Scientist: The target is a DUF4352 domain-containing protein from Gordonia.

Target sequence: MNAPVSDGAAGSFVVTSVETGIPAVGDYFTDTAQGAYTIITVTVTNTSNHSIDFNASEQHVRDASNRVFRVDGSATSLASDGDAGWFNDINPGNSVTVRLVFDMPKGSMPATIALRASGGRPALVALQ

Starting minibinder: SRKLEKLKEKIQKFFKDFFRNEGRLEPKEIIREQLEDIKRAIDEISDDEEIKRELDELMDEFDGVTNEKEFAKVFFKIFKLLKKLVKKLFKKEN

Modelled complex:
Amino acid sequence: MNAPVSDGAAGSFVVTSVETGIPAVGDYFTDTAQGAYTIITVTVTNTSNHSIDFNASEQHVRDASNRVFRVDGSATSLASDGDAGWFNDINPGNSVTVRLVFDMPKGSMPATIALRASGGRPALVALQ
Amino acid sequence: SRKLEKLKEKIQKFFKDFFRNEGRLEPKEIIREQLEDIKRAIDEISDDEEIKRELDELMDEFDGVTNEKEFAKVFFKIFKLLKKLVKKLFKKEN
């Protein structure tokens, strides 16, 4: 965590925060977790010379039991400033910071996140 | 108010259905009808003609989308506008 991990192509990812045990997100519109939300903050940098996309729907977390969780799209959008969570077009050299929200069983421990931008392979980051 | 809560419910359903359908454009006509229903609900509670005009423009943009990326961009523009409206209406009632 807190260090760049490259996908070997266009994407560089820094996981800066992991929050667990969060029951709800949002303000005027809210989502409540079935288990508890895990919120993972990621900075995505385009290291290529062309535009890339970072799509929240393509990101996955594995827990310590190797169960796989896809991002909760509605909660992710509510935890961000609206539209930043679903599609992020990233121009060359630019970065975006997103909060990815996962609905995980209470007490589960997030172990790894698989991060992917368009055209790249997944980068695996340990969530110690 | 009862009308504000119904409007919020319609907007929340519109929002959650996008994610339940995984952002697919396939149910475009159903989504378009949801937007018309939301627009009618807005007409019952708000005189904000600028937001209504902005919504009409975004619904026209929605009619022209041809792929899931374009759809997602318009969808979130619409949701952001609808959140802005609900925030204004909530302030008026409080």

Colleague: All structures and binding outcomes here are computed, not measured.

Scientist: The first variant has I11->L in helix 1, E22->D in a loop and F79->Y in helix 4. What do the original residues touch?

Colleague: I11 lies against the target's F29, E22 grazes its W86, and F79 meets its F29 and L78. The variant is a poorer predicted binder than the start. L11 and Y79 keep those contacts, but the binder's F15 shifts from the target's S74, S77 and L78 toward F29. That shift may be the cost, though no single mutation can be blamed.

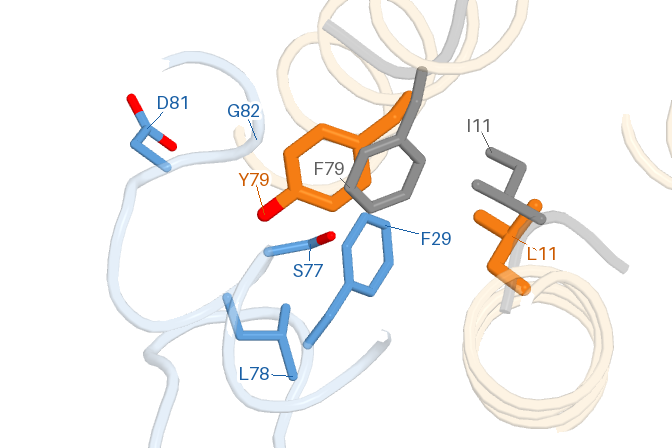
F79->Y and I11->L near the target's F29, L78 and G82, with old side chains gray, new ones orange and target residues blue. Here and below, any dashes link polar atoms that lie close in one sampled model; the description keeps to bonds found in a majority of the models.

Scientist: What about K83->W with V86->D, both in helix 4?

Colleague: Both original residues rest on the target's F29. Computed binding goes down. W83 adds a hydrogen bond to the target's D81 backbone, but the binder's F79 loses F29 and L78. Placing the charged D86 against an aromatic ring may also be unfavorable.

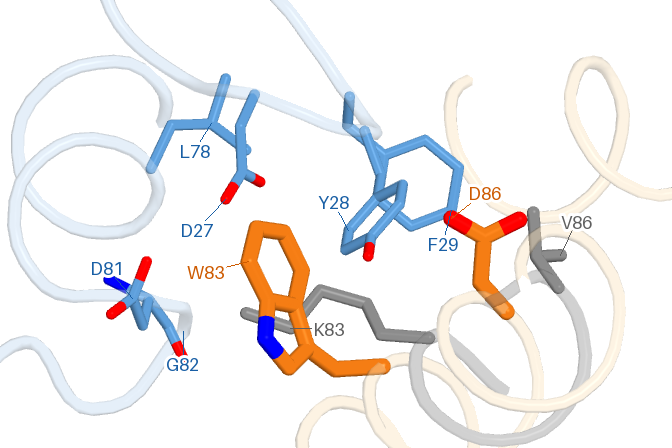
K83->W and V86->D near the target's F29 and D81.

Scientist: And E22->A, F76->H and V86->T?

Colleague: E22 skims the target's W86, F76 in helix 4 covers its D83 and W86, and V86 meets its F29. Predicted affinity is lower. H76 hydrogen-bonds to the target backbone at G82 and D83 but leaves W86, and the binder's F15 again slips from its site. The polar bonds may not repay the lost packing.

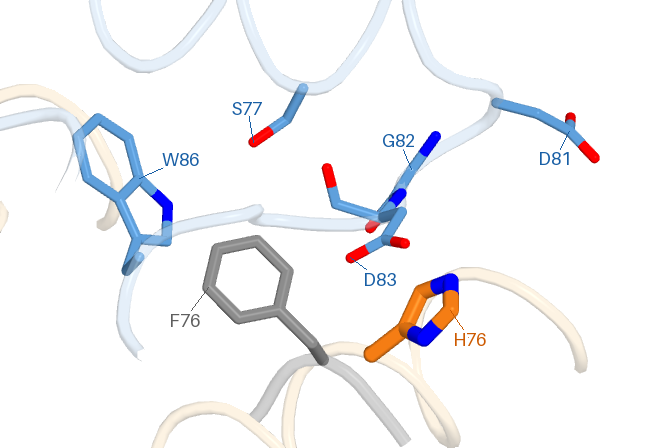
F76->H near the target's G82, D83 and W86.

Scientist: Suppose we combine E22->M, K69->Q and A72->L.

Colleague: Besides E22's light contact, this affects helix 4, where K69 forms salt bridges with the target's D53 and D89, and A72 touches its F87. The combination is predicted to destabilize the complex. M22 reaches the target's W86 while the binder's F18 loses it, and L72 stays on F87. Neutral Q69 cannot form the salt bridges, a plausible contributor.

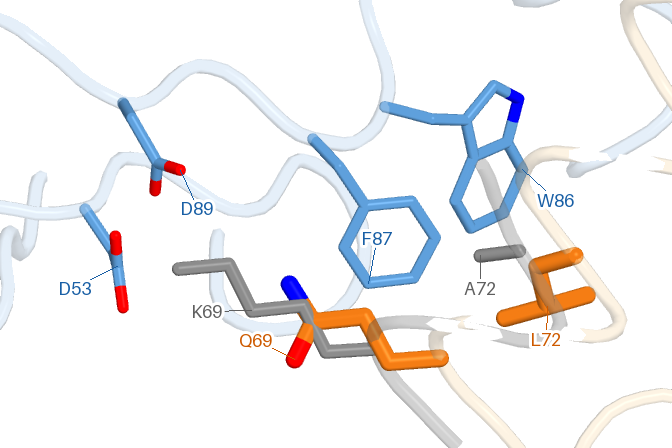
K69->Q and A72->L near the target's D53, F87 and D89.

Scientist: How does F19->H fare alone?

Colleague: F19, in helix 1, sits against the target's G73, S74 and W86. Predicted binding is essentially unchanged. H19 keeps all three and hydrogen-bonds to S77, so a more polar ring seems acceptable. The start remains the running best.

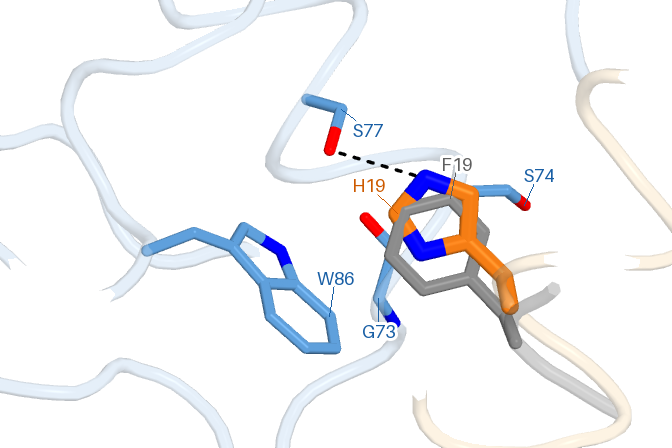
F19->H beside the target's G73, S74, S77 and W86.

Scientist: And its neighbor, with F18->L?

Colleague: F18 leans on the target's W86. Predicted binding is reduced. L18 makes no lasting target contact, perhaps because leucine lacks the ring's reach.

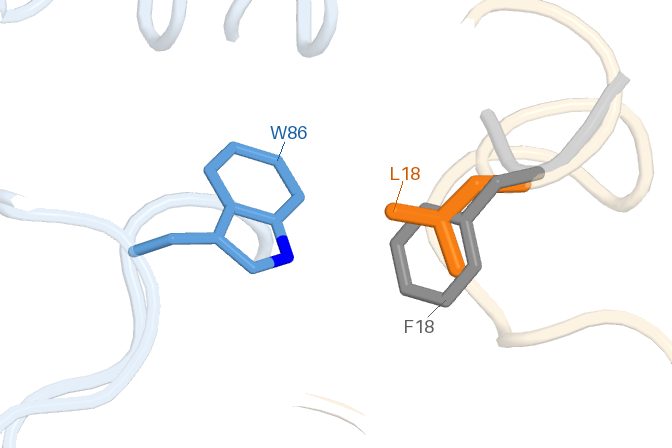
F18->L near the target's W86.

Scientist: What happens with Q12->H and F90->L?

Colleague: Q12, in helix 1, hydrogen-bonds to the target's T30 backbone, and F90, in helix 4, rests on its Y28. This is a better predicted binder and becomes the running best. H12 lies against F29 and hydrogen-bonds to D31, while L90 stays on Y28. The binder's K83 also gains Y28 and a salt bridge to the target's D27. Histidine may suit a loop offering both a ring and an acid, but the two mutations aren't separated.

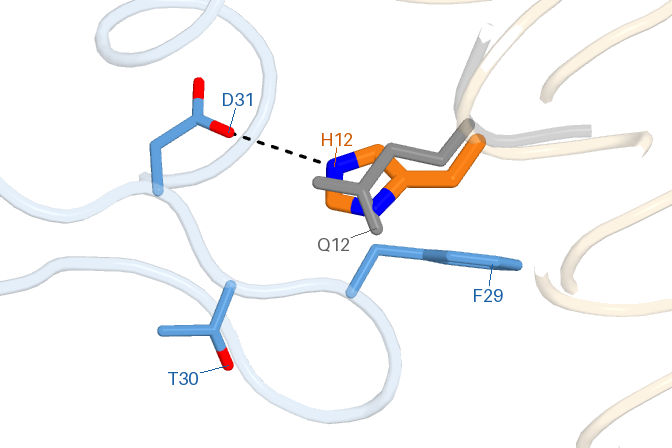
Q12->H beside the target's F29, T30 and D31.

Scientist: On that design, what does K16->R do?

Colleague: K16, in helix 1, forms a salt bridge with the target's D31. Predicted affinity is about the same, so lysine stays. R16 only brushes D31 and S74, suggesting that this bridge matters little.

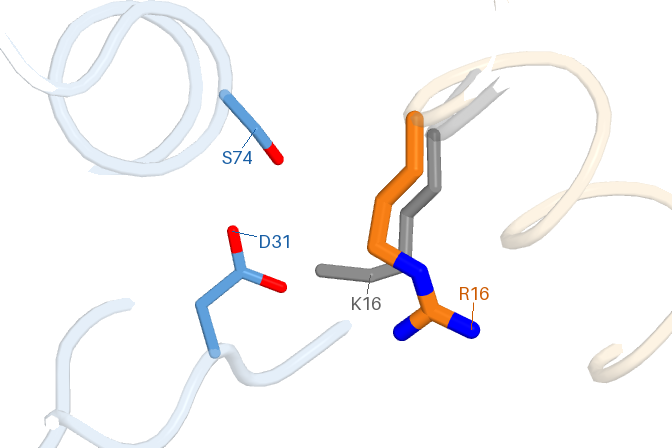
K16->R near the target's D31 and S74.

Scientist: How about K8->E with K87->F?

Colleague: K8, in helix 1, touches the target's F29, and K87, in helix 4, touches its Y28. Computed binding goes down. Both new residues contact Y28, E8 with a hydrogen bond, but the binder's H12 loses its bond to D31. Removing positive charge near an acidic loop may hurt.

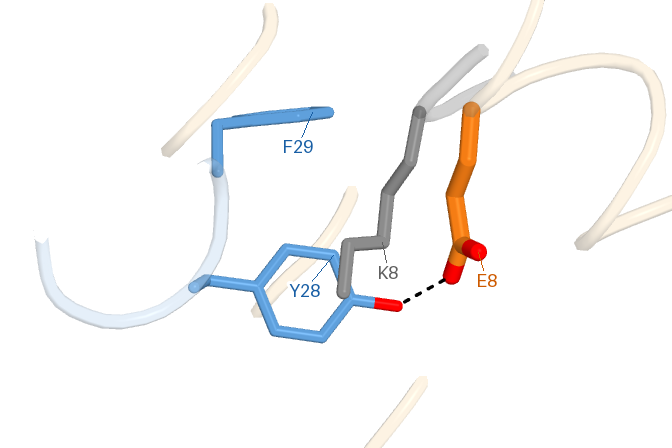
K8->E near the target's Y28 and F29.

Scientist: What if we make F15->L?

Colleague: F15, in helix 1, lies against S74, S77 and L78 on a target helix. Predicted binding is improved, and this becomes the running best. L15 keeps S74 and L78, although the binder's K83 loses D27 and Y28. Leucine may fit this surface more comfortably, but the contacts alone don't explain the gain.

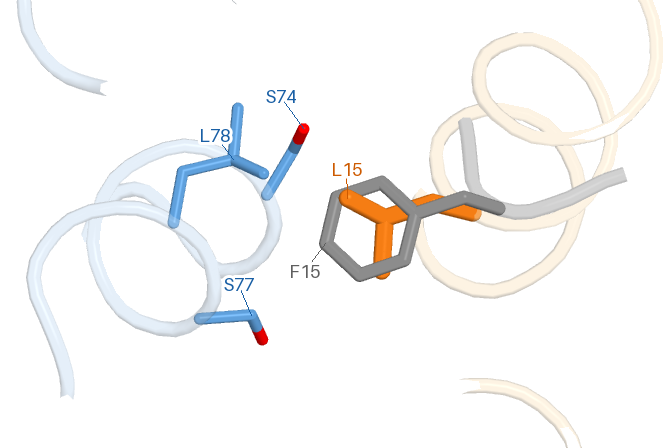
F15->L against the target's S74, S77 and L78.

Scientist: From there, what about L15->I, F19->M and L90->F?

Colleague: L15 touches the target's S74 and L78, F19 its G73, S74 and W86, and L90 its Y28. Predicted affinity is much lower. M19 and F90 retain their partners, but I15 touches only S77, and the binder's F79 loses F29. Isoleucine branches near the backbone and may fit poorly, though the other mutations could contribute.

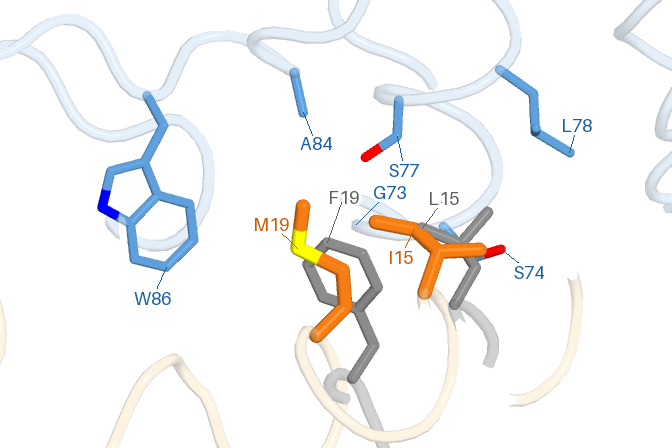
F19->M and L15->I near the target's S74, S77, L78 and W86.

Scientist: And L15->S by itself?

Colleague: This replaces the leucine lying on the target's S74 and L78, and gives a poorer predicted binder. S15 just grazes S77, and the binder's F79 again loses F29. Serine is probably too small and polar to fill the space.

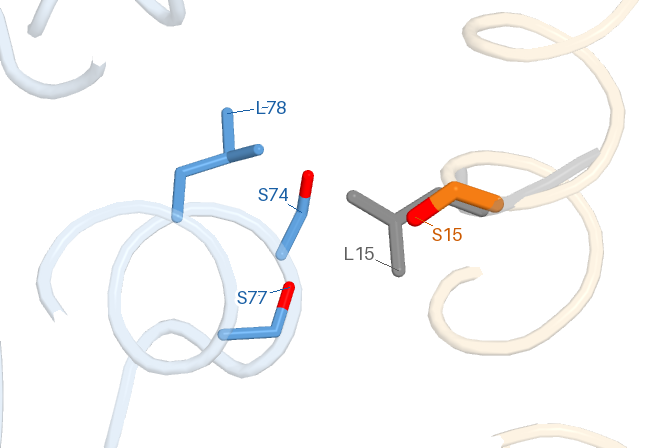
L15->S near the target's S74, S77 and L78.

Scientist: What do K8->N and K69->E do together?

Colleague: In the running best, K8 touches the target's F29 and K69 pairs with its D53. They are predicted to destabilize the complex. N8 keeps F29, but E69 has no persistent contact, and the binder's K73 loses its salt bridge to D89. Repulsion between glutamate and the target's aspartates is a likely factor.

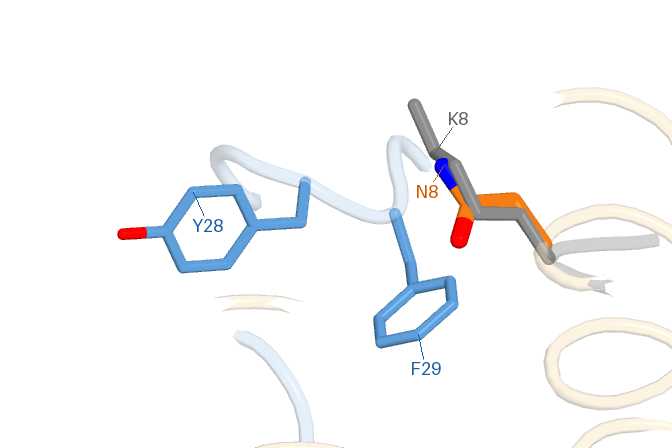
K8->N near the target's Y28 and F29.

Scientist: What about L25->I?

Colleague: L25 sits in a binder loop without regular target contact. Predicted binding is effectively unchanged. I25 also stays clear of the target, and it isn't kept.

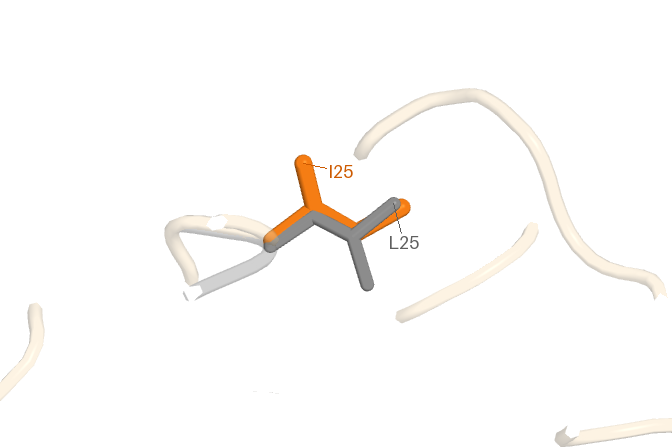
L25->I, with no target residue close enough to draw.

Scientist: And I11->L alone?

Colleague: I11 rests against the target's F29. Predicted binding is reduced. L11 still touches F29, so the contacts don't explain it. Side-chain shape may matter, either against that ring or within the binder.

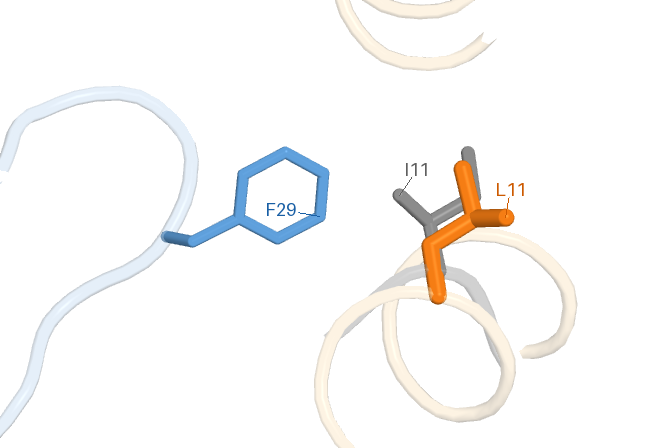
I11->L beside the target's F29.

Scientist: Suppose we pair I11->Q with F19->Q.

Colleague: I11 meets the target's F29, and F19 its G73, S74 and W86. Computed binding goes down sharply. Q11 stays by F29, but the binder's V86 loses it. Q19 gives up S74 and hydrogen-bonds to S77. H19 makes that bond without a predicted penalty, so losing the ring, the nonpolar I11, or both may be the problem.

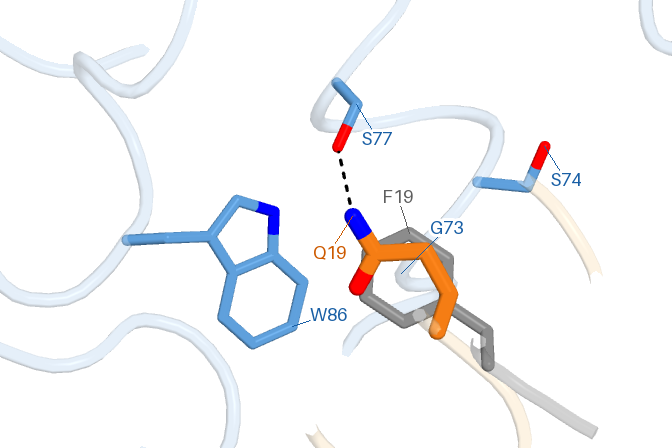
F19->Q near the target's G73, S74, S77 and W86.

Scientist: What about A72->M, K83->R and L90->F, all in helix 4?

Colleague: A72 touches the target's F87 in the starting design, while K83 lies on its F29 and L90 on its Y28. Predicted affinity is higher, making this the running best. M72 reaches the target's W86, and F90 covers Y28. R83 lies against F29 and L78, forms a salt bridge with D27, and hydrogen-bonds to the backbone of S77, L78 and S80. Arginine's broad tip can donate several hydrogen bonds, which plausibly helps, but the three mutations share the credit.

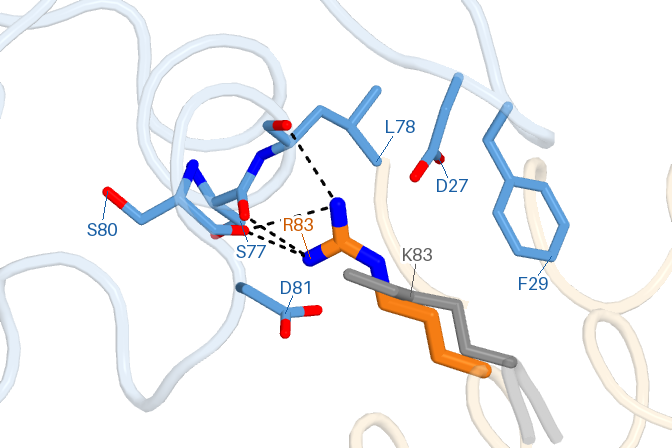
K83->R among the target's D27, F29, S77, L78 and S80.

Scientist: How does K92->E affect that design?

Colleague: K92, near the end of helix 4, has no sustained target contact. Computed binding holds about level. E92 makes none either, which probably explains why the charge reversal is tolerated. It isn't carried forward.

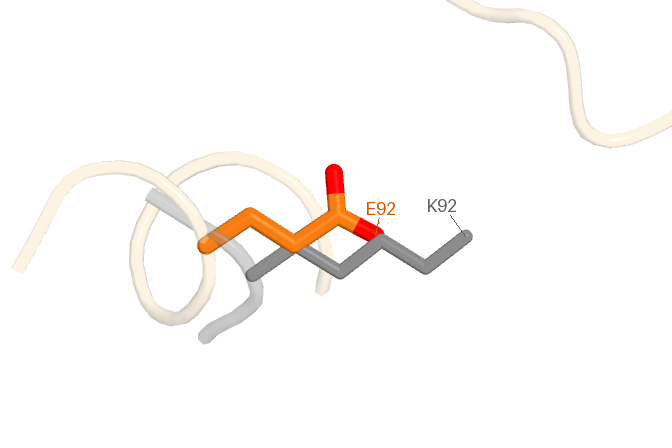
K92->E, with no target residue close enough to draw.

Scientist: And R20->K, E68->D and K77->R?

Colleague: R20 in helix 1, and E68 and K77 in helix 4, have no stable hold on the target. Predicted affinity is about the same. The replacements preserve charge and also stay off the target, and the running best stands.

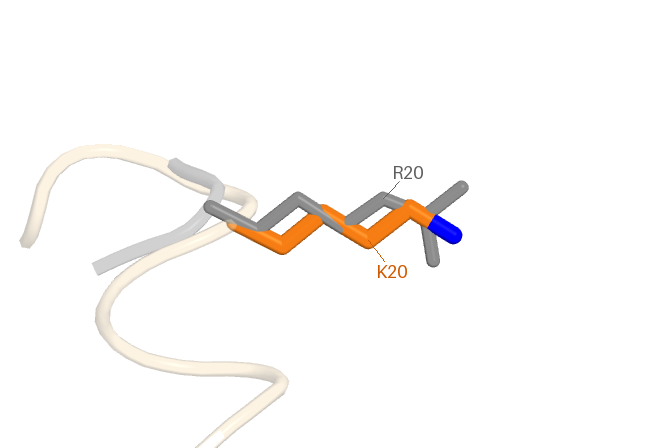
R20->K, with no target residue close enough to draw.

Scientist: Which design comes out best overall?

Colleague: The one carrying Q12->H, F15->L, A72->M and K83->R, with position 90 back to phenylalanine. It is a far better predicted binder than the start, and its modelled interface is confident.

Its sequence is: SRKLEKLKEKIHKFLKDFFRNEGRLEPKEIIREQLEDIKRAIDEISDDEEIKRELDELMDEFDGVTNEKEFMKVFFKIFKLLRKLVKKLFKKEN

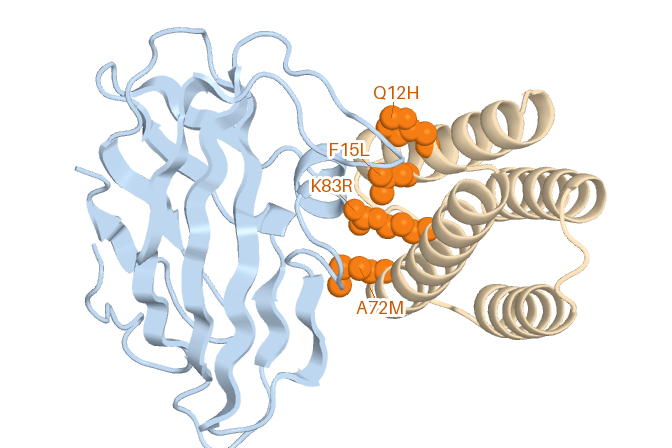
The whole final complex, with the target pale blue, the binder pale orange and side chains that differ from the start as orange spheres.

Scientist: So what does this target want from a binder?

Colleague: The predictions favor nonpolar packing bordered by positive charge, supplied by helices 1 and 4. The target's Y28 and F29 are covered by the binder's I11, H12, V86 and F90 and its lysines at 8 and 87. Against the target's S74 and L78, binder position 15 does best with leucine among the residues tried, with F79 also on L78. Near the target's W86, the predictions favor a ring at binder position 19, phenylalanine or histidine, alongside M72 and F76. They also prefer phenylalanine to leucine at 18, although it has no listed contact in the best design.

Around those patches, the favored design sets R83 against the target's D27 and nearby backbone, K69 against D53, K73 against D89, and H12 and K16 against D31. Several of these preferences rest on combined mutations.

The predictions argue against leucine at binder position 11 and serine at 15. Less certainly, they disfavor removing the positive charge at 8 or 69, or putting polar residues at 11, 76 or 86. An added hydrogen bond doesn't appear to repay lost packing, and the mutations confined to positions away from the interface leave predicted binding about where it is.